# Shaping a nanobody against a DUF4124 protein

The target is a DUF4124 domain-containing protein from *Massilia glaciei*, and the sequence used here may cover just one domain. The site spans a strand, a neighboring helix and the loop that follows it.

Target sequence: MKKMLLLCLISMSGFASAADYQCKVYCQSGTTTVTVKADSKEDAAAKVDQQGDQICKNDSKGSASKETMRPEQCSRN

Starting nanobody: QVQLQESGGGLVEAGGSLRLSCLGSGLISSFNEIGWFRQAPGKEREFVASIFPTVEITNYADSVKGRFTISRDNAKNTVYLQMSSLKPEDTAVYYCAGIDPGGSYVWGQGTQVTVSS

In silico complex, binder last:
Amino acid sequence: MKKMLLLCLISMSGFASAADYQCKVYCQSGTTTVTVKADSKEDAAAKVDQQGDQICKNDSKGSASKETMRPEQCSRN
Amino acid sequence: QVQLQESGGGLVEAGGSLRLSCLGSGLISSFNEIGWFRQAPGKEREFVASIFPTVEITNYADSVKGRFTISRDNAKNTVYLQMSSLKPEDTAVYYCAGIDPGGSYVWGQGTQVTVSS
Repeated sequence: MKKMLLLCLISMSGFASAADYQCKVYCQSGTTTVTVKADSKEDAAAKVDQQGDQICKNDSKGSASKETMRPEQCSRN
Repeated sequence: QVQLQESGGGLVEAGGSLRLSCLGSGLISSFNEIGWFRQAPGKEREFVASIFPTVEITNYADSVKGRFTISRDNAKNTVYLQMSSLKPEDTAVYYCAGIDPGGSYVWGQGTQVTVSS
């Protein structure tokens, strides 16, 4: 009795891996849009917050304060 | 102080592609932000693209969006600018620049890109 080799369907949902997200960032100096490689809009927002105020650099002091991100500010490209 | 050296410039026909490299004398991940500026003769230097090397957040000038891609390779300690669909307007000296932890700009010497029609 020969056993059939089970066809392994490689379902790599990690293939929903990092995608480009455009995130609108609210700075004290105004708004800016950045691109973030992330797994979700929640992940994208968290990455922008991790980078901090350095994203906001349109004043005479070099950088301005950034509002805490909400996931709705990021959208998949 | 980490020093930056550009390479990969040259002459290319319109519609062509070119990849610029920026090599650091020390870890490029030590910069707060690193990127590319360009300056054409008689014009002010303008921002092209930047990357935050820790989290890989990128930013582009409107004039290059969709045509240029900035990336980094930490193993090679190098930042790249992949330029595609080049236009004569892209002709300039391209400078790699980084913002060190103290907030100061560090500039490379520049590499010439010439796009012929």

Residues are numbered sequentially along each chain, without an antibody numbering scheme. Every structure, gain, loss and tie below is a computational estimate, not a measurement.

At the start, the binder's CDR2 makes most of the contact. Its Phe52 and Val55 rest on the target helix, Ile57 bridges helix and strand, and Thr58 pairs backbone to backbone with target Thr35. From CDR1, Asn32 hydrogen-bonds to target Gln54, and Glu33 forms a salt bridge with target Lys57.

Each step makes substitutions in the incumbent, the best design so far, and is compared with it.

## V55K + T58N + I99V

The predicted verdict on V55K + T58N + I99V is destabilizing for binding. The binder's Val55 lay against target Lys47 and Gln50, Thr58 paired with the strand, and Ile99 had no stable contact. The variant has no reliable pose. A new lysine near target Lys47 could be repelled, but the substitutions cannot be separated. The starting design stays.

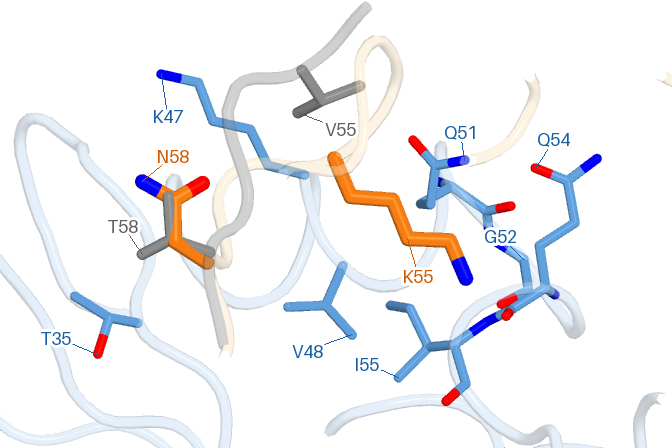
V55K and T58N near target Thr35 and Lys47, with the variant laid onto the earlier pose (old side chains gray, new ones orange, target residues blue). Here and below, any dashes link polar atoms that lie close in one sampled model; the text counts only contacts that most of the models share.

## I99L

With I99L, predicted affinity stays about level. Neither side chain at this CDR3 position holds a steady contact with the target, although the binder's Val55 gains a backbone hydrogen bond to target Gln51. The incumbent is unchanged.

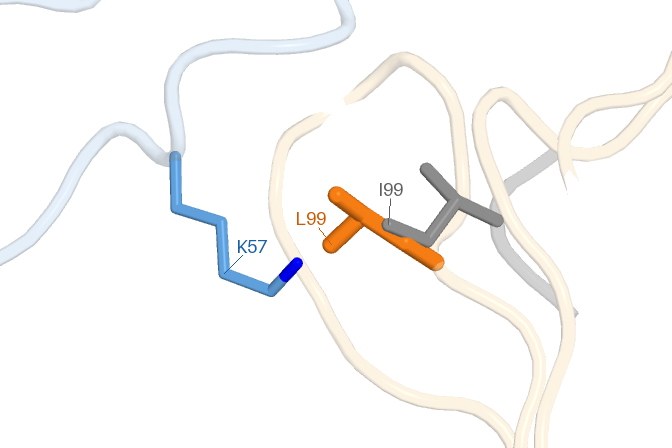
I99L, shown with target Lys57.

## N59I + S104H

Once N59I + S104H is introduced, the modelled interaction strengthens. The binder's Asn59 only grazed the strand, whereas Ile59 settles against target Val34, Ile55 and Lys57. Position 104 stays out of steady contact. Elsewhere, binder Phe47 meets target Lys57 and binder Glu56 pairs with the backbone of target Lys37, while Asn32 stops packing against target Gln54.

A nonpolar side chain reaching a nonpolar patch is the likeliest explanation, though N59I is not tested alone. Both substitutions carry forward.

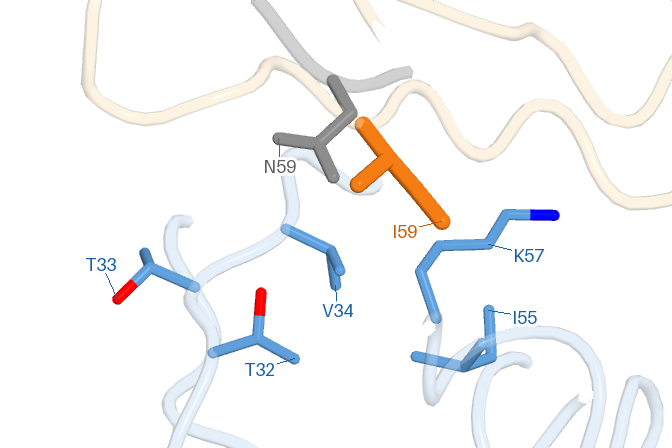
N59I beside target Val34, Ile55 and Lys57.

## I99L on the new incumbent

The predicted effect of I99L is neutral here. Leu99 now reaches target Gln54, which Ile99 did not, while binder Val55 loses contact with target Gln50. The two may offset each other, and Ile99 stays.

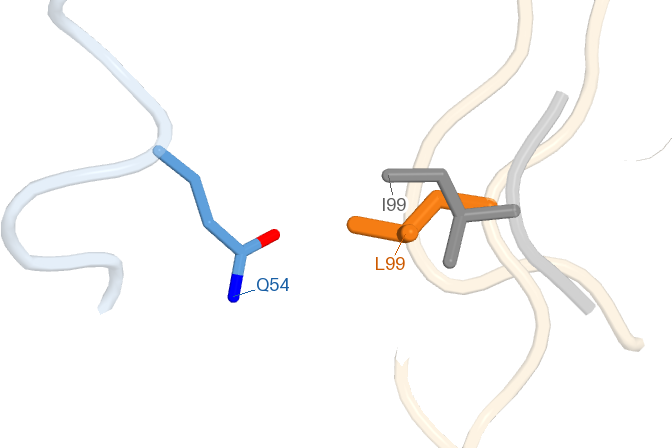
I99L beside target Gln54.

## F52Q

F52Q is computed to be strongly destabilizing for binding. The binder's Phe52 covered Gln51, Gln54 and Ile55 on the target helix, and with glutamine there no dependable pose emerges. A flexible polar side chain probably cannot replace the ring's broad nonpolar face. The incumbent holds.

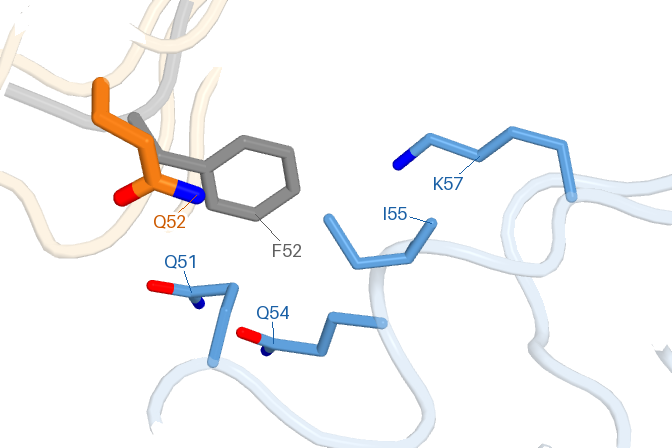
F52Q near target Gln51, Gln54 and Ile55, with the variant laid onto the earlier pose.

## S50Y

Predicted affinity falls with S50Y. The binder's small Ser50 just brushed target Lys57, and the tyrosine variant cannot be placed with confidence. There may be too little room for a ring at this spot, so serine stays.

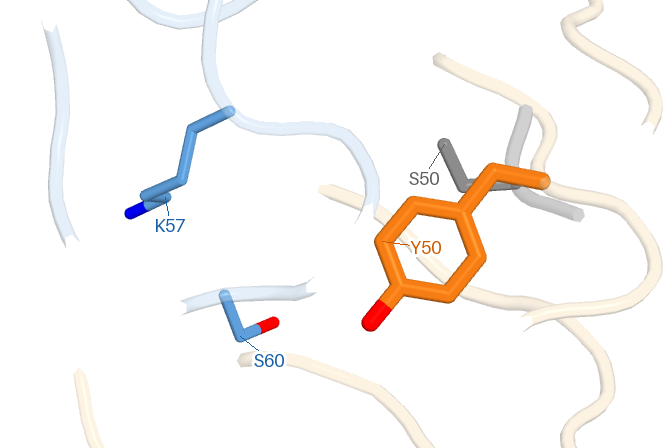
S50Y near target Lys57 and Ser60.

## I57H

With I57H in place, the modelled interaction weakens sharply. The binder's Ile57 sat among target Val34, Val36, Val48 and Ile55, an aliphatic cluster where strand meets helix. Histidine leaves the pose uncertain, plausibly because its flat, polar ring matches neither the shape nor the chemistry of that cluster. Ile57 remains.

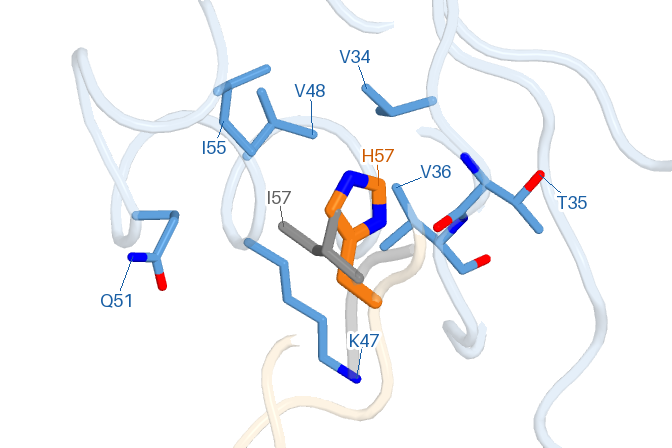
I57H among target Val34, Val36, Val48 and Ile55, with the variant laid onto the earlier pose.

## F52Y + V55I

The predicted effect of F52Y + V55I is very detrimental. Both binder positions lay on the helix, Phe52 over target Gln51, Gln54 and Ile55, and Val55 against Gln50 and Gln51. No trustworthy pose survives these modest additions, a hydroxyl and one carbon. The fit may be tight, but either could be responsible, and neither is kept.

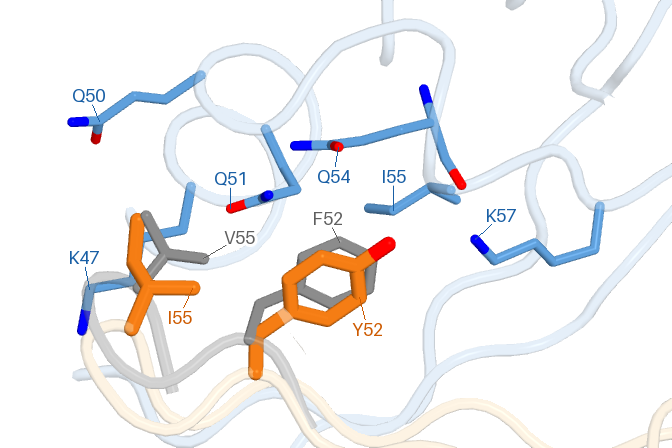
F52Y and V55I along target Gln50, Gln51, Gln54 and Ile55.

## F52H

For F52H, the computed verdict is destabilizing. The binder adopts a different pose, in which His52 only skims target Gln50 and Gln51 and the old packing on Gln54 and Ile55 is gone. A smaller, more polar ring seems unable to stand in for phenylalanine, which stays.

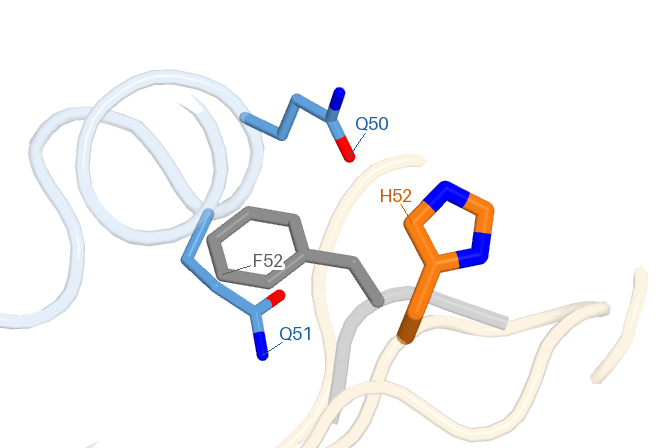
F52H near target Gln50 and Gln51, with the old binder laid onto the new pose.

## F52A + V55A + Y105M

Predicted affinity drops steeply with F52A + V55A + Y105M. The alanines strip away most of two binder side chains that rested on the helix, while Tyr105 in CDR3 had only glancing contact with target Lys61. The variant finds no convincing pose. Lost helix packing is the natural suspect, though it is not isolated. The incumbent stands.

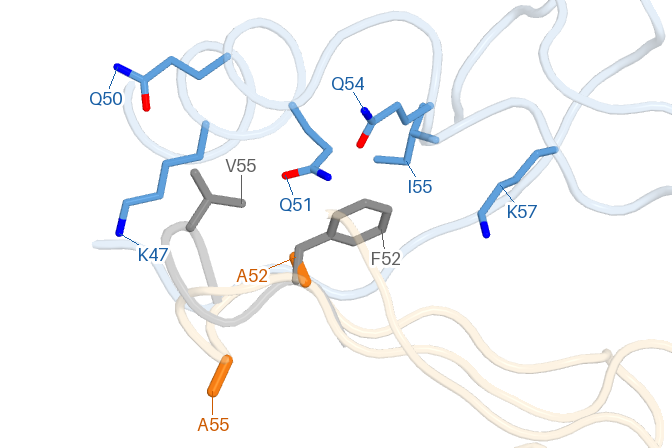
F52A and V55A opposite target Gln50, Gln51, Gln54 and Ile55.

## V55F

Once V55F is introduced, the modelled interaction strengthens greatly. The binder's Val55 touched target Gln50 and Gln51, while Phe55 lies against Lys47 and Gln50. Although those residues have polar tips, their carbon stems offer a surface that a ring may cover better than valine can.

The gain comes despite the loss of the backbone bond between binder Glu56 and target Lys37. This variant becomes the incumbent.

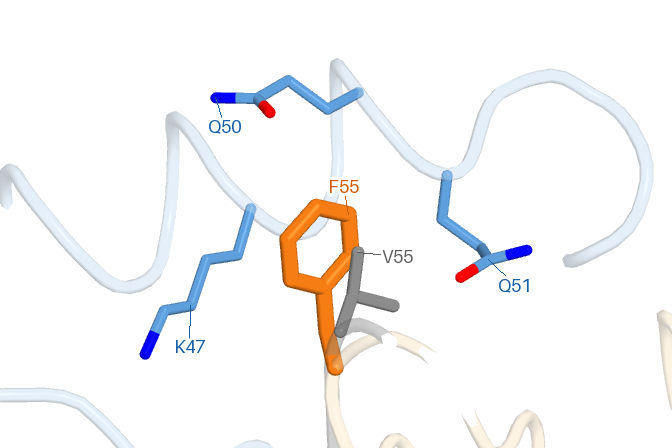
V55F beside target Lys47, Gln50 and Gln51.

## N32Y + Y105F

The effect of N32Y + Y105F is predicted to be neutral. In the incumbent, binder Asn32 only brushes target Gln51 and Gln54, and Tyr32 makes no lasting contact. Position 105 is disengaged with either ring. Little is lost or gained, and the pair is left behind.

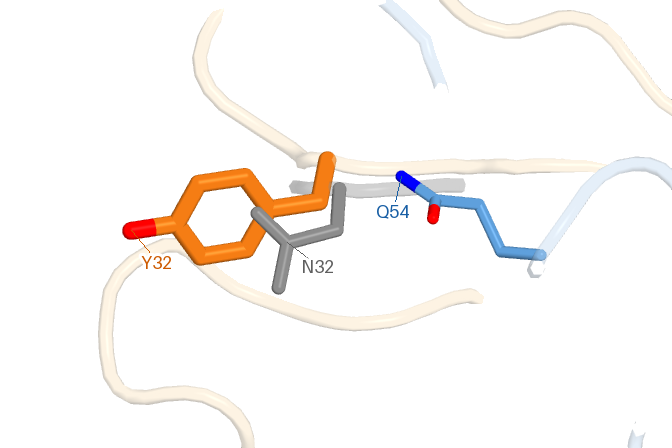
N32Y near target Gln54.

## N32Y + I57Q + I59M

N32Y + I57Q + I59M is computed to destabilize binding severely, and the pose becomes unreliable. The binder's Ile57 filled the aliphatic cluster, and Ile59 adjoined it at target Val34 and Ile55. Since N32Y was tolerated in the previous step, suspicion falls on replacing the isoleucines, especially with a polar glutamine. Nothing carries forward.

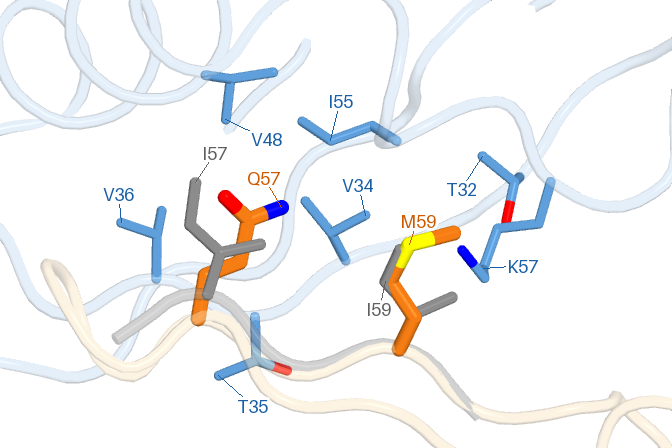
I57Q and I59M near target Val34, Val36, Val48 and Ile55, with the variant laid onto the earlier pose.

## S50P + F55I

Predicted affinity is much diminished by S50P + F55I, with no credible pose. Isoleucine removes the binder's ring from target Lys47 and Gln50. Proline replaces a serine that scarcely met target Lys57, but it could distort the backbone at the base of CDR2. Either might explain the loss, and the incumbent stays.

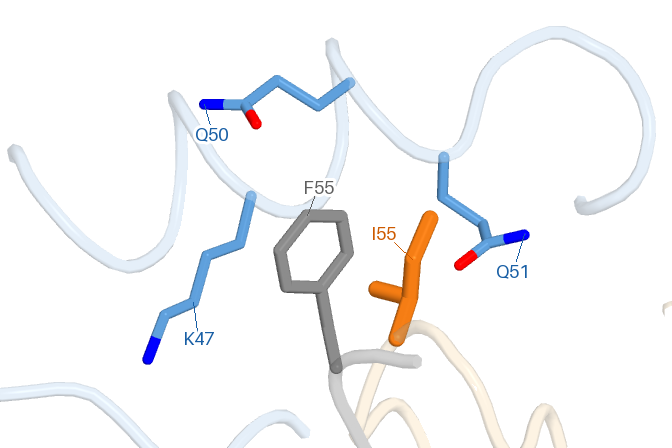
F55I near target Lys47 and Gln50, with the variant laid onto the earlier pose.

## F31I + T54K + G103N

With F31I + T54K + G103N, the modelled interaction grows stronger. The new binder side chains do little directly: Ile31 has no steady contact, Lys54 grazes target Gln51 as threonine did, and Asn103 lightly touches target Gln54, where glycine had no stable contact.

The larger change is around target Gln54, which gains hydrogen bonds from binder Asn32, Glu33 and the backbone of Asp100. The loops may have settled more favorably around its amide, though no single substitution can take the credit. All three carry forward.

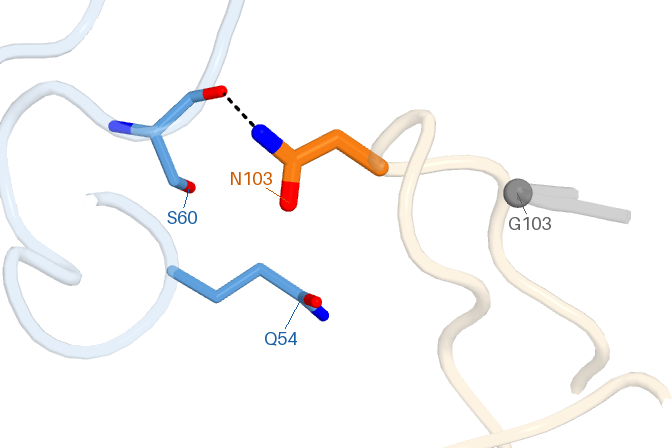
G103N near target Gln54 and Ser60, with the old binder laid onto the new pose.

## F52L + N103D

The predicted effect of F52L + N103D is strongly detrimental. The binder's Leu52 keeps contact with target Gln51 and Gln54 but loses Ile55, and Asp103 makes no steady contact. Target Gln54 loses its hydrogen bonds to binder Asn32 and Asp100, while binder Lys54 gains one to target Gln50.

Reduced helix coverage and a disturbed polar network could both contribute. Neither substitution is kept.

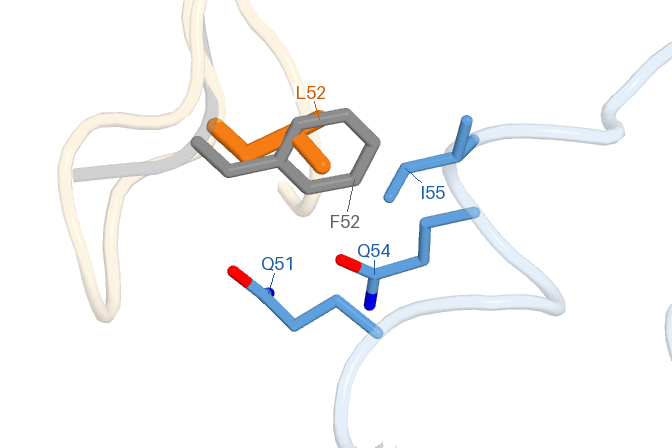
F52L beside target Gln51, Gln54 and Ile55.

## F55T + I57V + I59G

The computed verdict on F55T + I57V + I59G is heavily destabilizing. Each substitution shrinks a binder side chain that packed on the target: Phe55 on the helix, Ile57 in the aliphatic cluster and Ile59 beside it. No secure pose remains, probably because so much nonpolar surface disappears at once. The incumbent is retained.

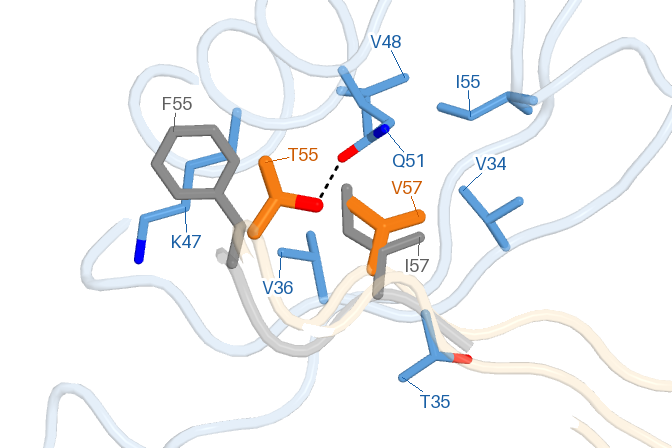
I57V and F55T near target Val34, Val36, Lys47 and Val48, with the variant laid onto the earlier pose.

## P101Y

Predicted affinity is essentially unchanged by P101Y. Tyrosine at this CDR3 position only brushes target Gln54, as proline did. Binder Asn32 gains a hydrogen bond to target Gln51 without a clear benefit, so Pro101 stays.

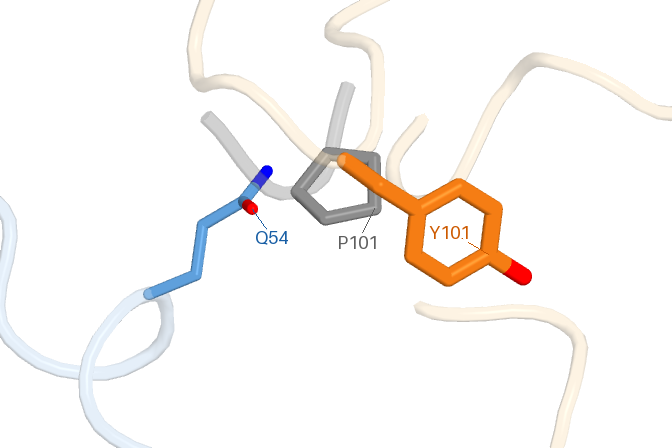
P101Y beside target Gln54.

## What this target wants from a binder

The best design overall carries F31I + T54K + V55F + N59I + G103N + S104H. Its modelled interface is confident, and it is predicted to bind far better than the starting nanobody.

Final sequence: QVQLQESGGGLVEAGGSLRLSCLGSGLISSINEIGWFRQAPGKEREFVASIFPKFEITIYADSVKGRFTISRDNAKNTVYLQMSSLKPEDTAVYYCAGIDPGNHYVWGQGTQVTVSS

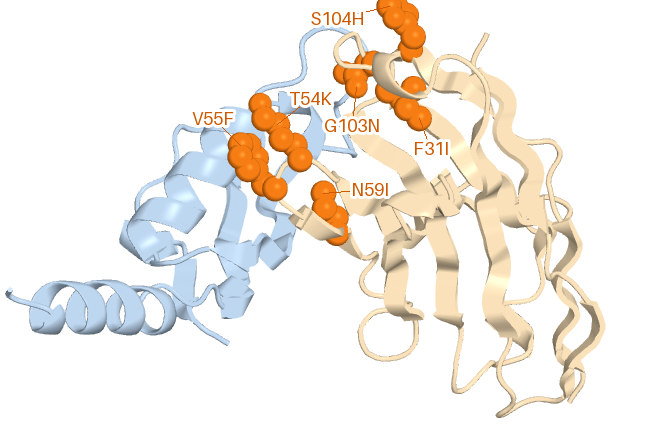
The final complex, with the target pale blue, the binder pale orange and side chains that differ from the start as orange spheres.

The predictions favor a nonpolar CDR2 spanning helix and strand. On the helix, they prefer phenylalanine at binder position 52, over target Gln51, Gln54 and Ile55, and at position 55, against target Lys47 and Gln50. Toward the strand, they favor isoleucine at position 57, among target Val34, Val36 and Val48, and at position 59, against target Val34 and Ile55. Single substitutions support the choices at 52, 55 and 57, while the case for 59 rests on combinations.

Around this core, the favored design pairs the backbone of Thr58 with target Thr35. It offers target Gln54 hydrogen bonds from Asn32, Glu33 and the Asp100 backbone, and meets target Lys57 with the charge of Glu33 and the framework ring of Phe47.

The predictions argue against polar replacements at binder positions 52 and 57, a bulky ring at 50, and shrinking several core side chains together. The substitutions tried at peripheral positions 99 and 101 make little predicted difference, even when they add a contact.